Q: Which surface of the target does the binder cover?

A: The target is a CBS-domain signal-transduction protein from Thermoprotei. The binder, a nanobody, covers its N-terminal stretch and a C-terminal helix, both mixing hydrophobic and charged side chains. All structures and outcomes here come from computation, not experiment.

Q: The target sequence is: MSEEYLLKAYDIMTPEIRFIDKNSPIKEAALRMINEGIGALIVVDQEGPIGIVTKRDIIWGVLFEKRDPEKEPVEKIMSTPLIMIDSSSDIVQILDLMIRNNISHLPVREGDKVIGMISDMDLLEVFRDVIEIVNARRIKK

The starting nanobody, numbered sequentially and not by an antibody scheme, is: QLQLVESGGGLVQAGGSMRLSCAASRNFGISFMGWHRQAPGKQRELVAKIGREKAIYADSVKGRFTISRDNTKNTVYLQMNSLKVEDTAVYYCAAIDVLEMARYWGQGTQVTVSS

The predicted pose of the binder on its target:
């Protein structure tokens, strides 16, 4: 079995994917984010994933666009088209995509299926461990 | 190189329990450890992983499986309860090694759940 030398999206992702129907009220998305401790939901219709809604999208839609969170659907505030990364993409490609698009949550695909999610917090955990190792090597030398 | 050695697999009746263990040759520079499985004719899938703060589970095993990690023994465990025939697979330990920026695999251990 060959050794892998650069982390892939598959290695970093979480398999917990949370979906919301495009017609669900914005308030439902907000409540789920709070109750489940999550920052994003993948918006779906009958055909599958079509977009992503985040806390930032809710803040913008409700406070600046003055949408009614009880009546208006998440489809009106979601980010579309859905930006995803392939499961075989490396950590540099993940970082680059998140930074260029100013996004903190990145669905991971394998073929046409969404198989996981990467958050900026997932990446921070990895980099904290890296930084600790770098610091330990500096002090010992 | 980081080495991972699984143990604890075998045959169990549906509804039963089993505990898998995976010992790592090193405990520093490892970010996440976890378990994947591959059933016959299917793709390998993540079952559970654990970092410093939390454990993360696939939806298919949530509430039935528990991952834990003992850094003093360089070992990760998977407690599998309420086993189903669908849980039959080769289970692979995995670790993210931040020194090499790579994932390492164990050799795998067979878990067979009979009806």
């Amino acid at each position: 079995m060959s050794e892998e030398y650069l982390l892939k999206a598959y290695d970093i992702m979480t398999p917990e994917i949370r979906f919301i129907d495009k017609n669900s009220p914005i308030k439902e998305a907000a409540l789920r984010m709070i109750n489940e401790g999550i920052g994003a939901l993948i918006v779906v219709d009958q055909e599958g994933p079509i977009g992503i809604v985040t806390k930032r999208d809710i803040i913008w839609g409700v406070l600046f666009e003055k949408r009614d969170p009880e009546k208006e659907p998440v489809e009106k505030i979601m980010s579309t088209p859905l930006i995803m990364i392939d499961s075989s993409s490396d950590i540099v490609q993940i970082l680059d995509l998140m930074i260029r698009n100013n996004i903190s949550h990145l669905p991971v695909r394998e073929g046409d299926k969404v198989i996981g999610m990467i958050s900026d917090m997932d990446l921070l955990e990895v980099f904290r461990d890296v930084i600790e190792i770098v610091n330990a090597r500096r002090i010992k030398k | 190189q980081l080495q991972l050695v699984e143990s604890g697999g075998g045959l169990v009746q549906a509804g039963g329990s089993m505990r898998l263990s995976c010992a790592a040759s090193r405990n520093f520079g490892i970010s996440f450890m976890g378990w994947h499985r591959q059933a016959p004719g299917k793709q390998r899938e993540l079952v559970a992983k654990i970092g410093r703060e939390k454990a993360i589970y696939a939806d298919s095993v949530k509430g039935r499986f528990t991952i834990s990690r003992d850094n003093t023994k360089n070992t990760v465990y998977l407690q599998m309860n309420s086993l189903k025939v669908e849980d039959t697979a080769v289970y692979y330990c995995a670790a993210i090694d931040v020194l090499e920026m790579a994932r390492y695999w164990g050799q795998g251990t067979q878990v067979t759940v009979s009806s």

Binder Arg52, in CDR2, forms salt bridges with target Asp129 and Glu132 beside the like-charged Arg128. Binder Ile96, in CDR3, rests on target Leu7 and Asp11. Would an R52K/I96W mutant lose grip?

A: Yes, its grip is predicted to loosen. No reliable pose emerges. Tryptophan may be too bulky here, though the two effects aren't separated.

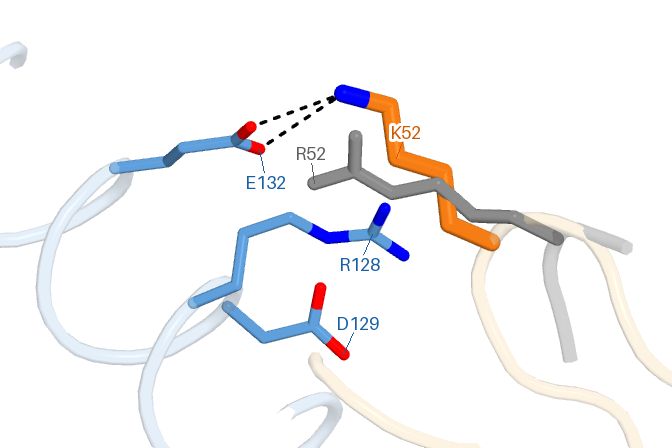
R52K beside target Arg128, Asp129 and Glu132, with the old side chain gray, the new one orange and target residues blue. Dashes in these pictures mark polar contacts in a single prediction; the text follows the consensus of the predictions, so the two can differ.

Q: In CDR3, Leu99 lies against target Ile133, and Arg103 pairs with target Asp11. What's the verdict on L99F/R103Y?

A: Unfavourable, with weaker predicted binding. The mutant can't be placed with confidence; losing the salt bridge and enlarging residue 99 could each contribute.

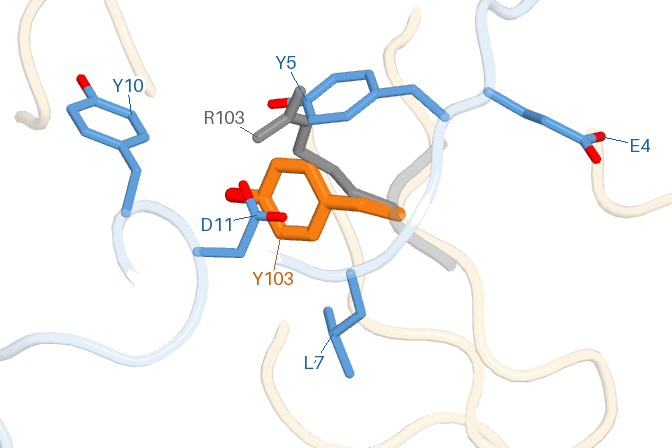
R103Y with target Tyr5, Tyr10 and Asp11.

Q: Binder Tyr57 grazes target Pro15 and Glu16, and binder Ala58 grazes that same proline. Does Y57K/A58T weaken or strengthen the association?

A: It weakens it in the model, so the starting design stays. There is no dependable pose, and such faint original contacts don't explain the loss.

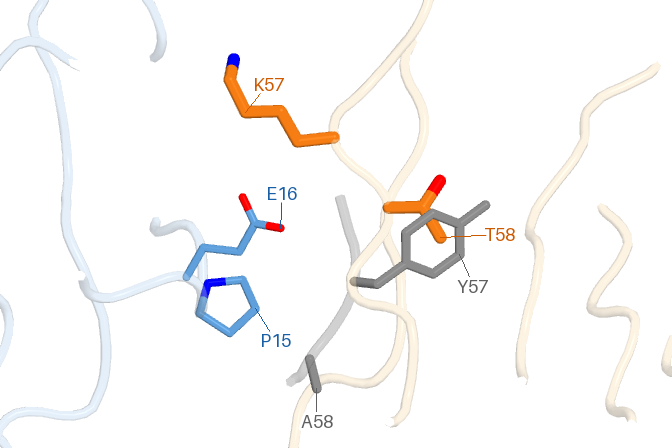
Y57K/A58T laid onto the earlier pose, near target Pro15 and Glu16.

Q: In CDR1, Ser31 hydrogen-bonds to target Asp129, also a partner of binder Arg52. Would dropping S31L/R52K mean missing a better binder?

A: Yes, keep it; it is predicted to bind better and becomes the incumbent. Leu31 reaches target Leu7, Val130 and Ile133, while Lys52 keeps the bridge to target Glu132. Binder Lys54 pairs with target Glu125, though binder Glu53 loses target Arg128. Hydrophobic burial and less repulsion from that arginine may both help. R52K is evidently tolerable here, which casts suspicion on the earlier tryptophan.

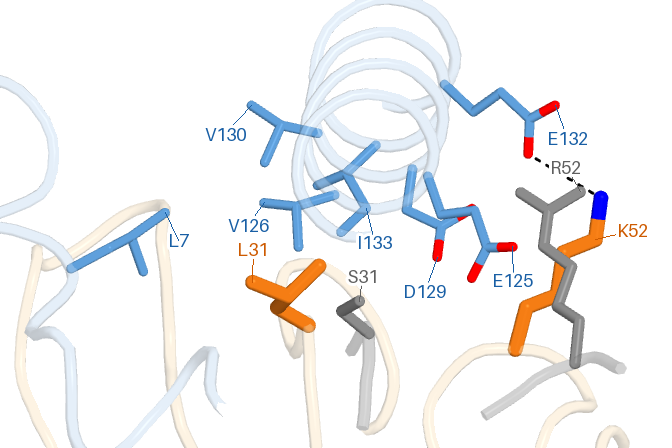
S31L/R52K with target Leu7, Asp129, Val130, Glu132 and Ile133.

Q: Binder Leu31 now occupies that hydrophobic patch, and Leu99 leans on target Arg137. Does L31R/L99V reduce affinity?

A: Yes, predicted affinity falls sharply. No convincing pose remains. Arginine probably suits the nonpolar patch poorly, and valine shortens the reach of residue 99.

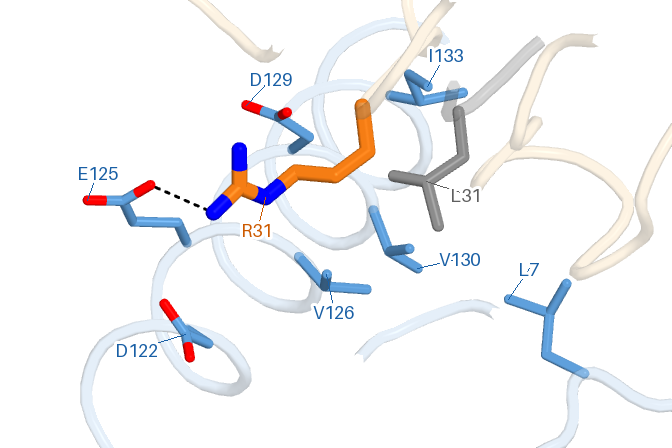
L31R with target Leu7, Asp129, Val130 and Ile133.

Q: Binder Ile96 touches target Asp11, while binder Ala102 hardly reaches target Tyr5. Does I96V/A102T reduce the binder's hold?

A: No, the computed hold is about the same, and the incumbent stays. Val96 still meets target Asp11 and Thr102 settles against target Tyr5, but binder Leu31 loses target Ile133. Gain and loss may cancel.

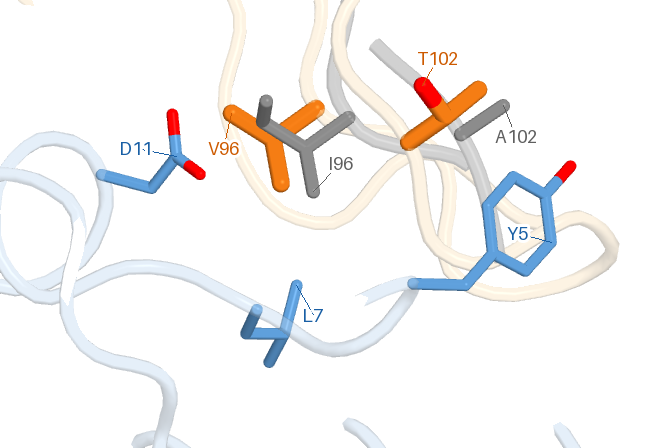
I96V/A102T with target Tyr5, Leu7 and Asp11.

Q: In CDR2, Ile56 covers target Thr14 and Pro15, and binder Ile96 remains against target Asp11. Would I56Y/I96S lose grip?

A: Yes, the modelled grip loosens greatly. Tyr56 extends to target Glu16 and Ser96 hydrogen-bonds to the target's Asp11 backbone, but the pose shifts. Binder Leu31, Phe32 and His36 lose target Ile133, Val126 and Tyr10, respectively, which probably outweighs the local gains.

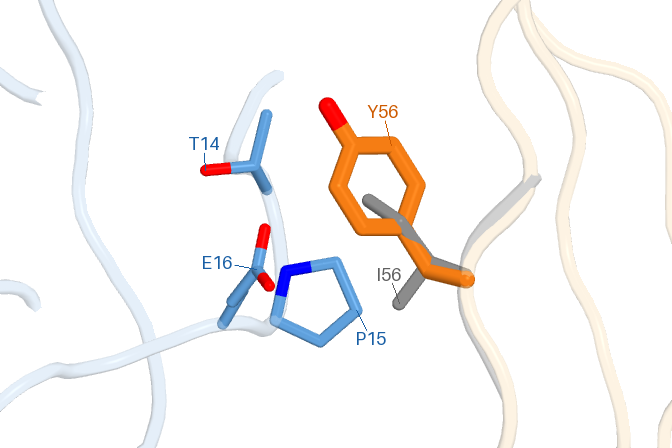
I56Y near target Thr14, Pro15 and Glu16, with the old binder laid onto the new pose.

Q: Binder Phe28 just brushes target Arg137, and binder Leu31 contacts target Leu7, Val130 and Ile133. What's the verdict on F28I/L31I?

A: Unfavourable: binding is expected to weaken. Ile28 only skims target Lys140, and Ile31 trades the patch for target Val126 and Asp129. Isoleucine branches closer to the backbone than leucine, which may spoil the fit.

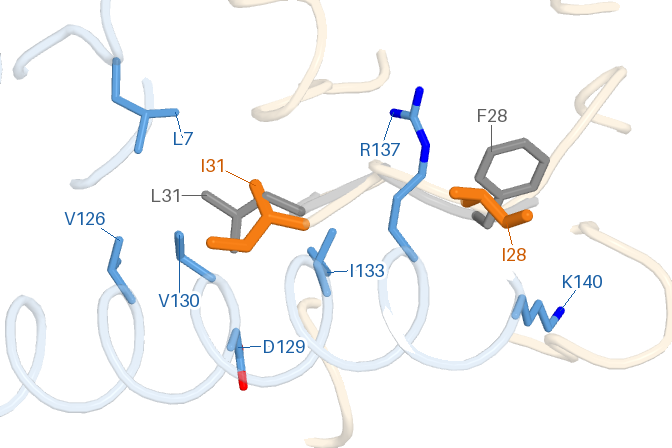
F28I/L31I with target Val126, Asp129, Ile133, Arg137 and Lys140.

Q: With binder Ile56 on target Thr14 and Pro15, and binder Ala102 at the edge of target Tyr5, does I56L/A102P weaken or strengthen the association?

A: It is predicted to weaken it severely, leaving no trustworthy pose. Proline restricts the backbone and might distort CDR3, but this pair alone can't assign blame.

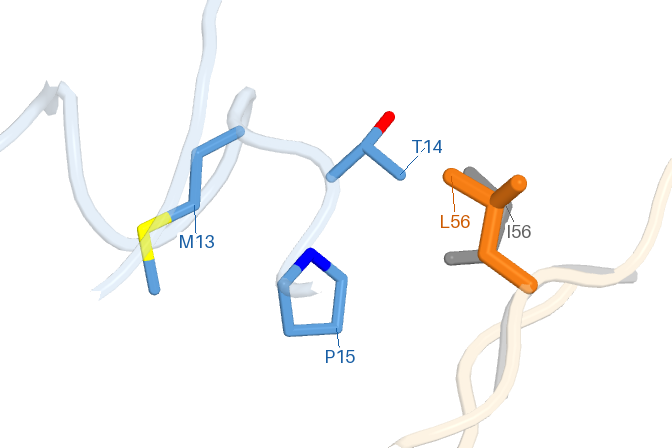
I56L laid onto the earlier pose, near target Met13, Thr14 and Pro15.

Q: F28Y/I56L changes that same isoleucine and the phenylalanine grazing target Arg137. Would skipping it mean missing a better binder?

A: No, predicted binding is about the same, so it isn't carried forward. Tyr28 lies against target Arg137, Leu56 retains target Thr14 and Pro15, and binder Asp59 gains a hydrogen bond to the target's Ile17 backbone. Leucine seems acceptable, making A102P the likelier cause of the previous loss.

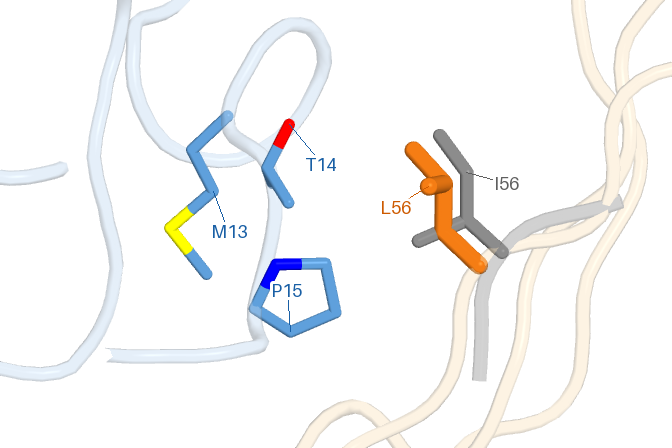
I56L with target Met13, Thr14 and Pro15.

Q: Binder Gly29 scarcely meets target Ile133, while binder Met101 nestles against target Tyr5 and Leu6. Does G29L/M101E reduce affinity?

A: Yes, computed affinity drops steeply, and the binder's placement becomes uncertain. Glutamate may be costly to bury against nonpolar side chains, and replacing glycine could strain CDR1.

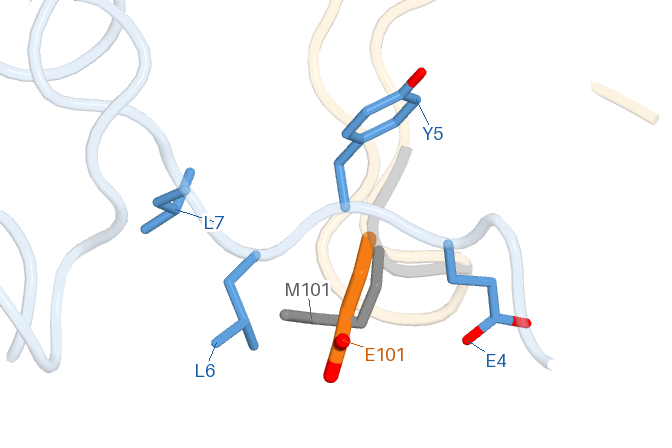
M101E with target Glu4, Tyr5, Leu6 and Leu7.

Q: Binder Phe32 sits on target Val126, and binder Arg103 bridges to target Asp11. Does F32I/R103V lessen the hold?

A: Yes, the predicted hold is far weaker, with no settled pose. Removing an aromatic ring and a charge pair together plausibly undermines contact with both target segments.

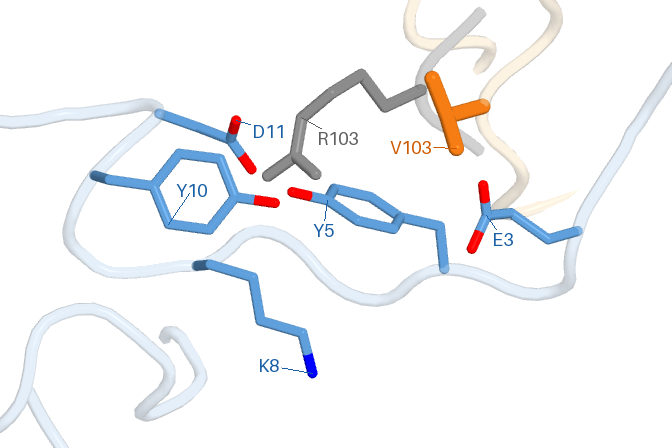
R103V with target Tyr5, Tyr10 and Asp11.

Q: Returning to binder Phe28, near target Arg137, and binder Ile56, on target Thr14 and Pro15, would F28Y/I56N lose grip?

A: No, its grip is expected to tighten, and it becomes the incumbent. Tyr28 rests on target Arg137, and Asn56 keeps only target Thr14. Since F28Y/I56L is neutral, asparagine outdoes leucine in this background. The contacts don't show why; perhaps a small polar group suits a partly exposed site.

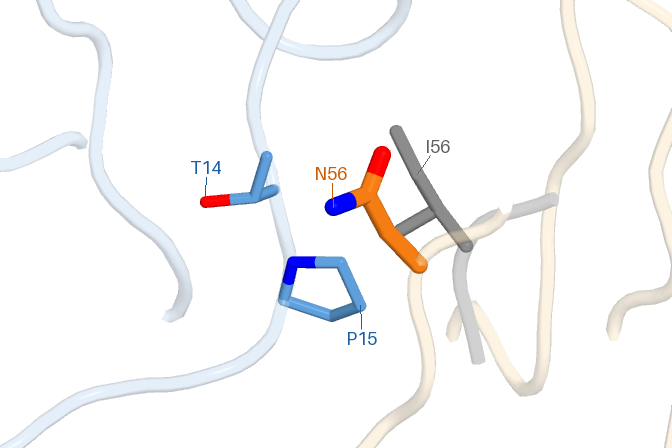
I56N with target Thr14 and Pro15.

Q: Binder Ile30 lightly touches target Ile133, and binder Phe32 still covers target Val126. What's the verdict on I30D/F32Y?

A: Unfavourable, with weaker modelled binding. Asp30 meets target Ile133 and bridges to target Arg137, while Tyr32 hydrogen-bonds to target Asp129. However, binder Tyr28, Leu31 and Val98 lose target Arg137, Val130 and Ile133, respectively. The new polar bonds may not repay the lost packing and the cost of shedding water.

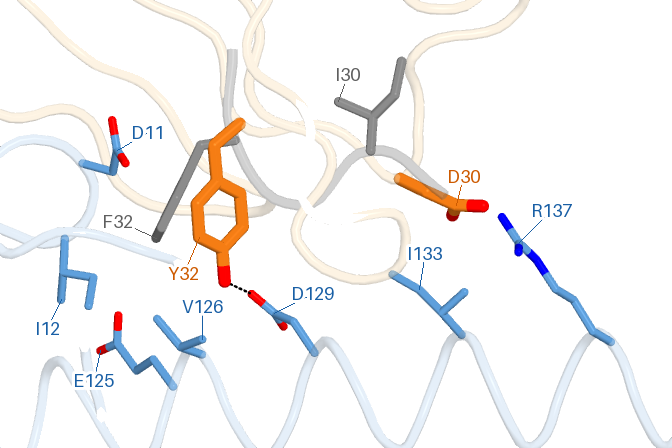
I30D/F32Y with target Val126, Asp129, Ile133 and Arg137.

Q: Binder Leu31 contacts target Leu7, Asp129, Val130 and Ile133, and binder Ile96 contacts target Asp11. Does L31S/I96L weaken or strengthen the association?

A: Neither, by prediction, so the incumbent stays. Ser31 regains its hydrogen bond to target Asp129, Leu96 adds target Leu7, and binder Phe32 spreads onto target Ile12, Asp122 and Glu125. Losses may offset this, including binder Tyr28's contact with target Arg137 and binder Lys54's bridge to target Glu125.

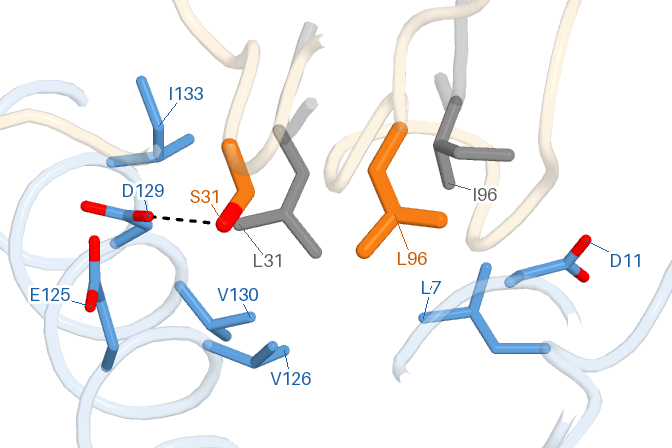
L31S/I96L with target Leu7, Asp11, Asp129, Val130 and Ile133.

Q: Binder Ile30 skims target Ile133, and binder Lys52 pairs with target Glu132. Would leaving out I30M/K52H cost a better binder?

A: No, drop it; predicted binding declines. Met30 gains nothing, His52 merely grazes target Asp129, and binder Tyr28 and Leu99 lose contacts with the helix. Histidine is mostly uncharged at neutral pH, so the missing salt bridge is a likely cause.

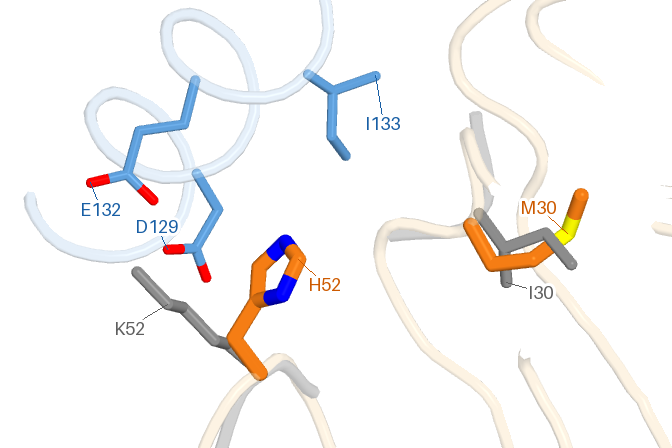
I30M/K52H with target Asp129, Glu132 and Ile133.

Q: Take binder Leu31 on the hydrophobic patch again, and Ile96 on target Asp11. Does L31S/I96V reduce affinity?

A: No, it raises predicted affinity and becomes the incumbent. Ser31 bonds to target Asp129, Val96 touches target Leu7 and Asp11, and binder Phe32 again broadens its contacts. Binder Tyr28 leaves target Arg137, and binder Lys52 exchanges target Glu132 for Asp129. Only residue 96 differs from L31S/I96L, so the smaller valine seems to fit better alongside Ser31. The benefit may depend on context, since I96V/A102T is neutral alongside Leu31.

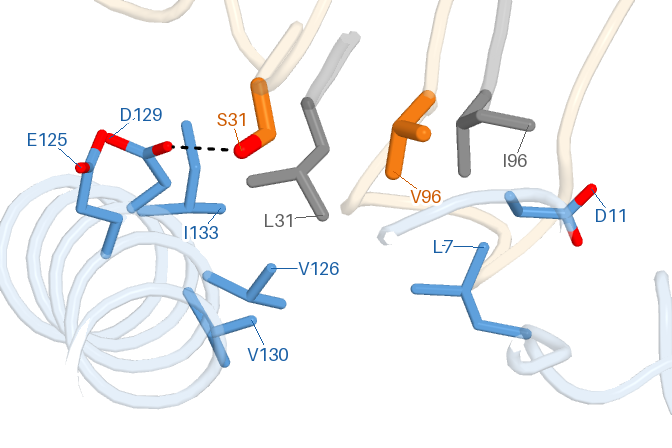
L31S/I96V with target Leu7, Asp11, Asp129, Val130 and Ile133.

Q: Binder Leu99 rests on target Ile133, while binder Arg103 bridges to target Asp11 and hydrogen-bonds to target Tyr5. Does L99Q/R103N reduce the hold?

A: No, the computed hold is essentially unchanged, and the mutant isn't adopted. Gln99 has no lasting partner, while Asn103 still touches target Asp11. Binder Lys49 rearranges its hydrogen bonds, and new packing of binder Leu46 on target Thr14 and binder Met101 on target Val130 may compensate.

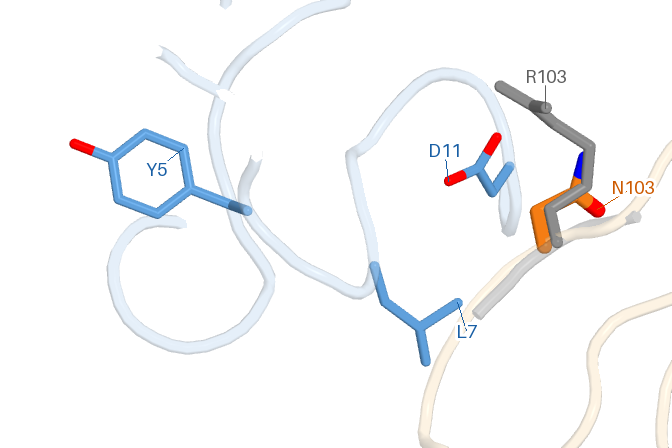
R103N with target Tyr5, Leu7 and Asp11.

Q: Which design is best overall?

A: The one carrying F28Y/R52K/I56N/I96V, with residue 31 back to serine. Its interface is confidently modelled, and it is predicted to bind far better than the start. Its sequence is: QLQLVESGGGLVQAGGSMRLSCAASRNYGISFMGWHRQAPGKQRELVAKIGKEKANYADSVKGRFTISRDNTKNTVYLQMNSLKVEDTAVYYCAAVDVLEMARYWGQGTQVTVSS

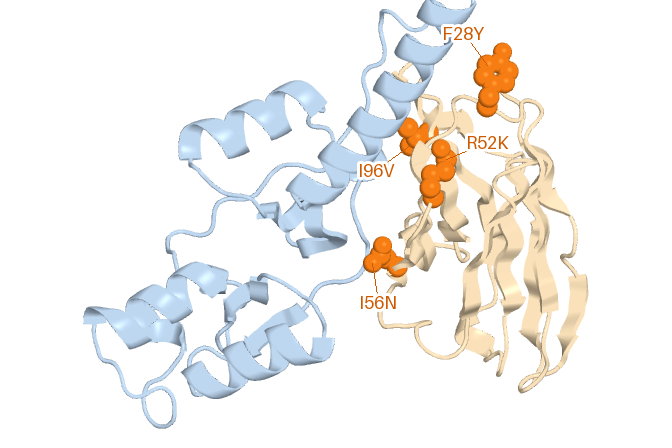
The whole final complex, with the target pale blue, the binder pale orange and side chains that differ from the start as orange spheres.

Q: What does this target want from a binder?

A: Along the target's C-terminal helix, the predictions favour phenylalanine at binder position 32, against target Val126, and a positive charge at 52, facing target Asp129 or Glu132. Binder position 31 can use leucine for hydrophobic packing or serine for a hydrogen bond, with serine plus Val96 faring best.

Along the N-terminal stretch, they favour that compact valine against target Leu7 and Asp11, asparagine at binder position 56 beside target Thr14, and retaining binder Met101 against target Leu7. Binder His36, Leu46, Lys49 and Val98 also carry the modelled interface, though no mutant tests them. Binder Leu99 and Arg103 can give way together to polar amides.

The predictions discourage large aromatics at binder positions 56 and 96, charges at 31 and 101, histidine at 52 and proline at 102, although each warning comes from paired mutations. They also disfavour adding polar bonds at the expense of existing packing.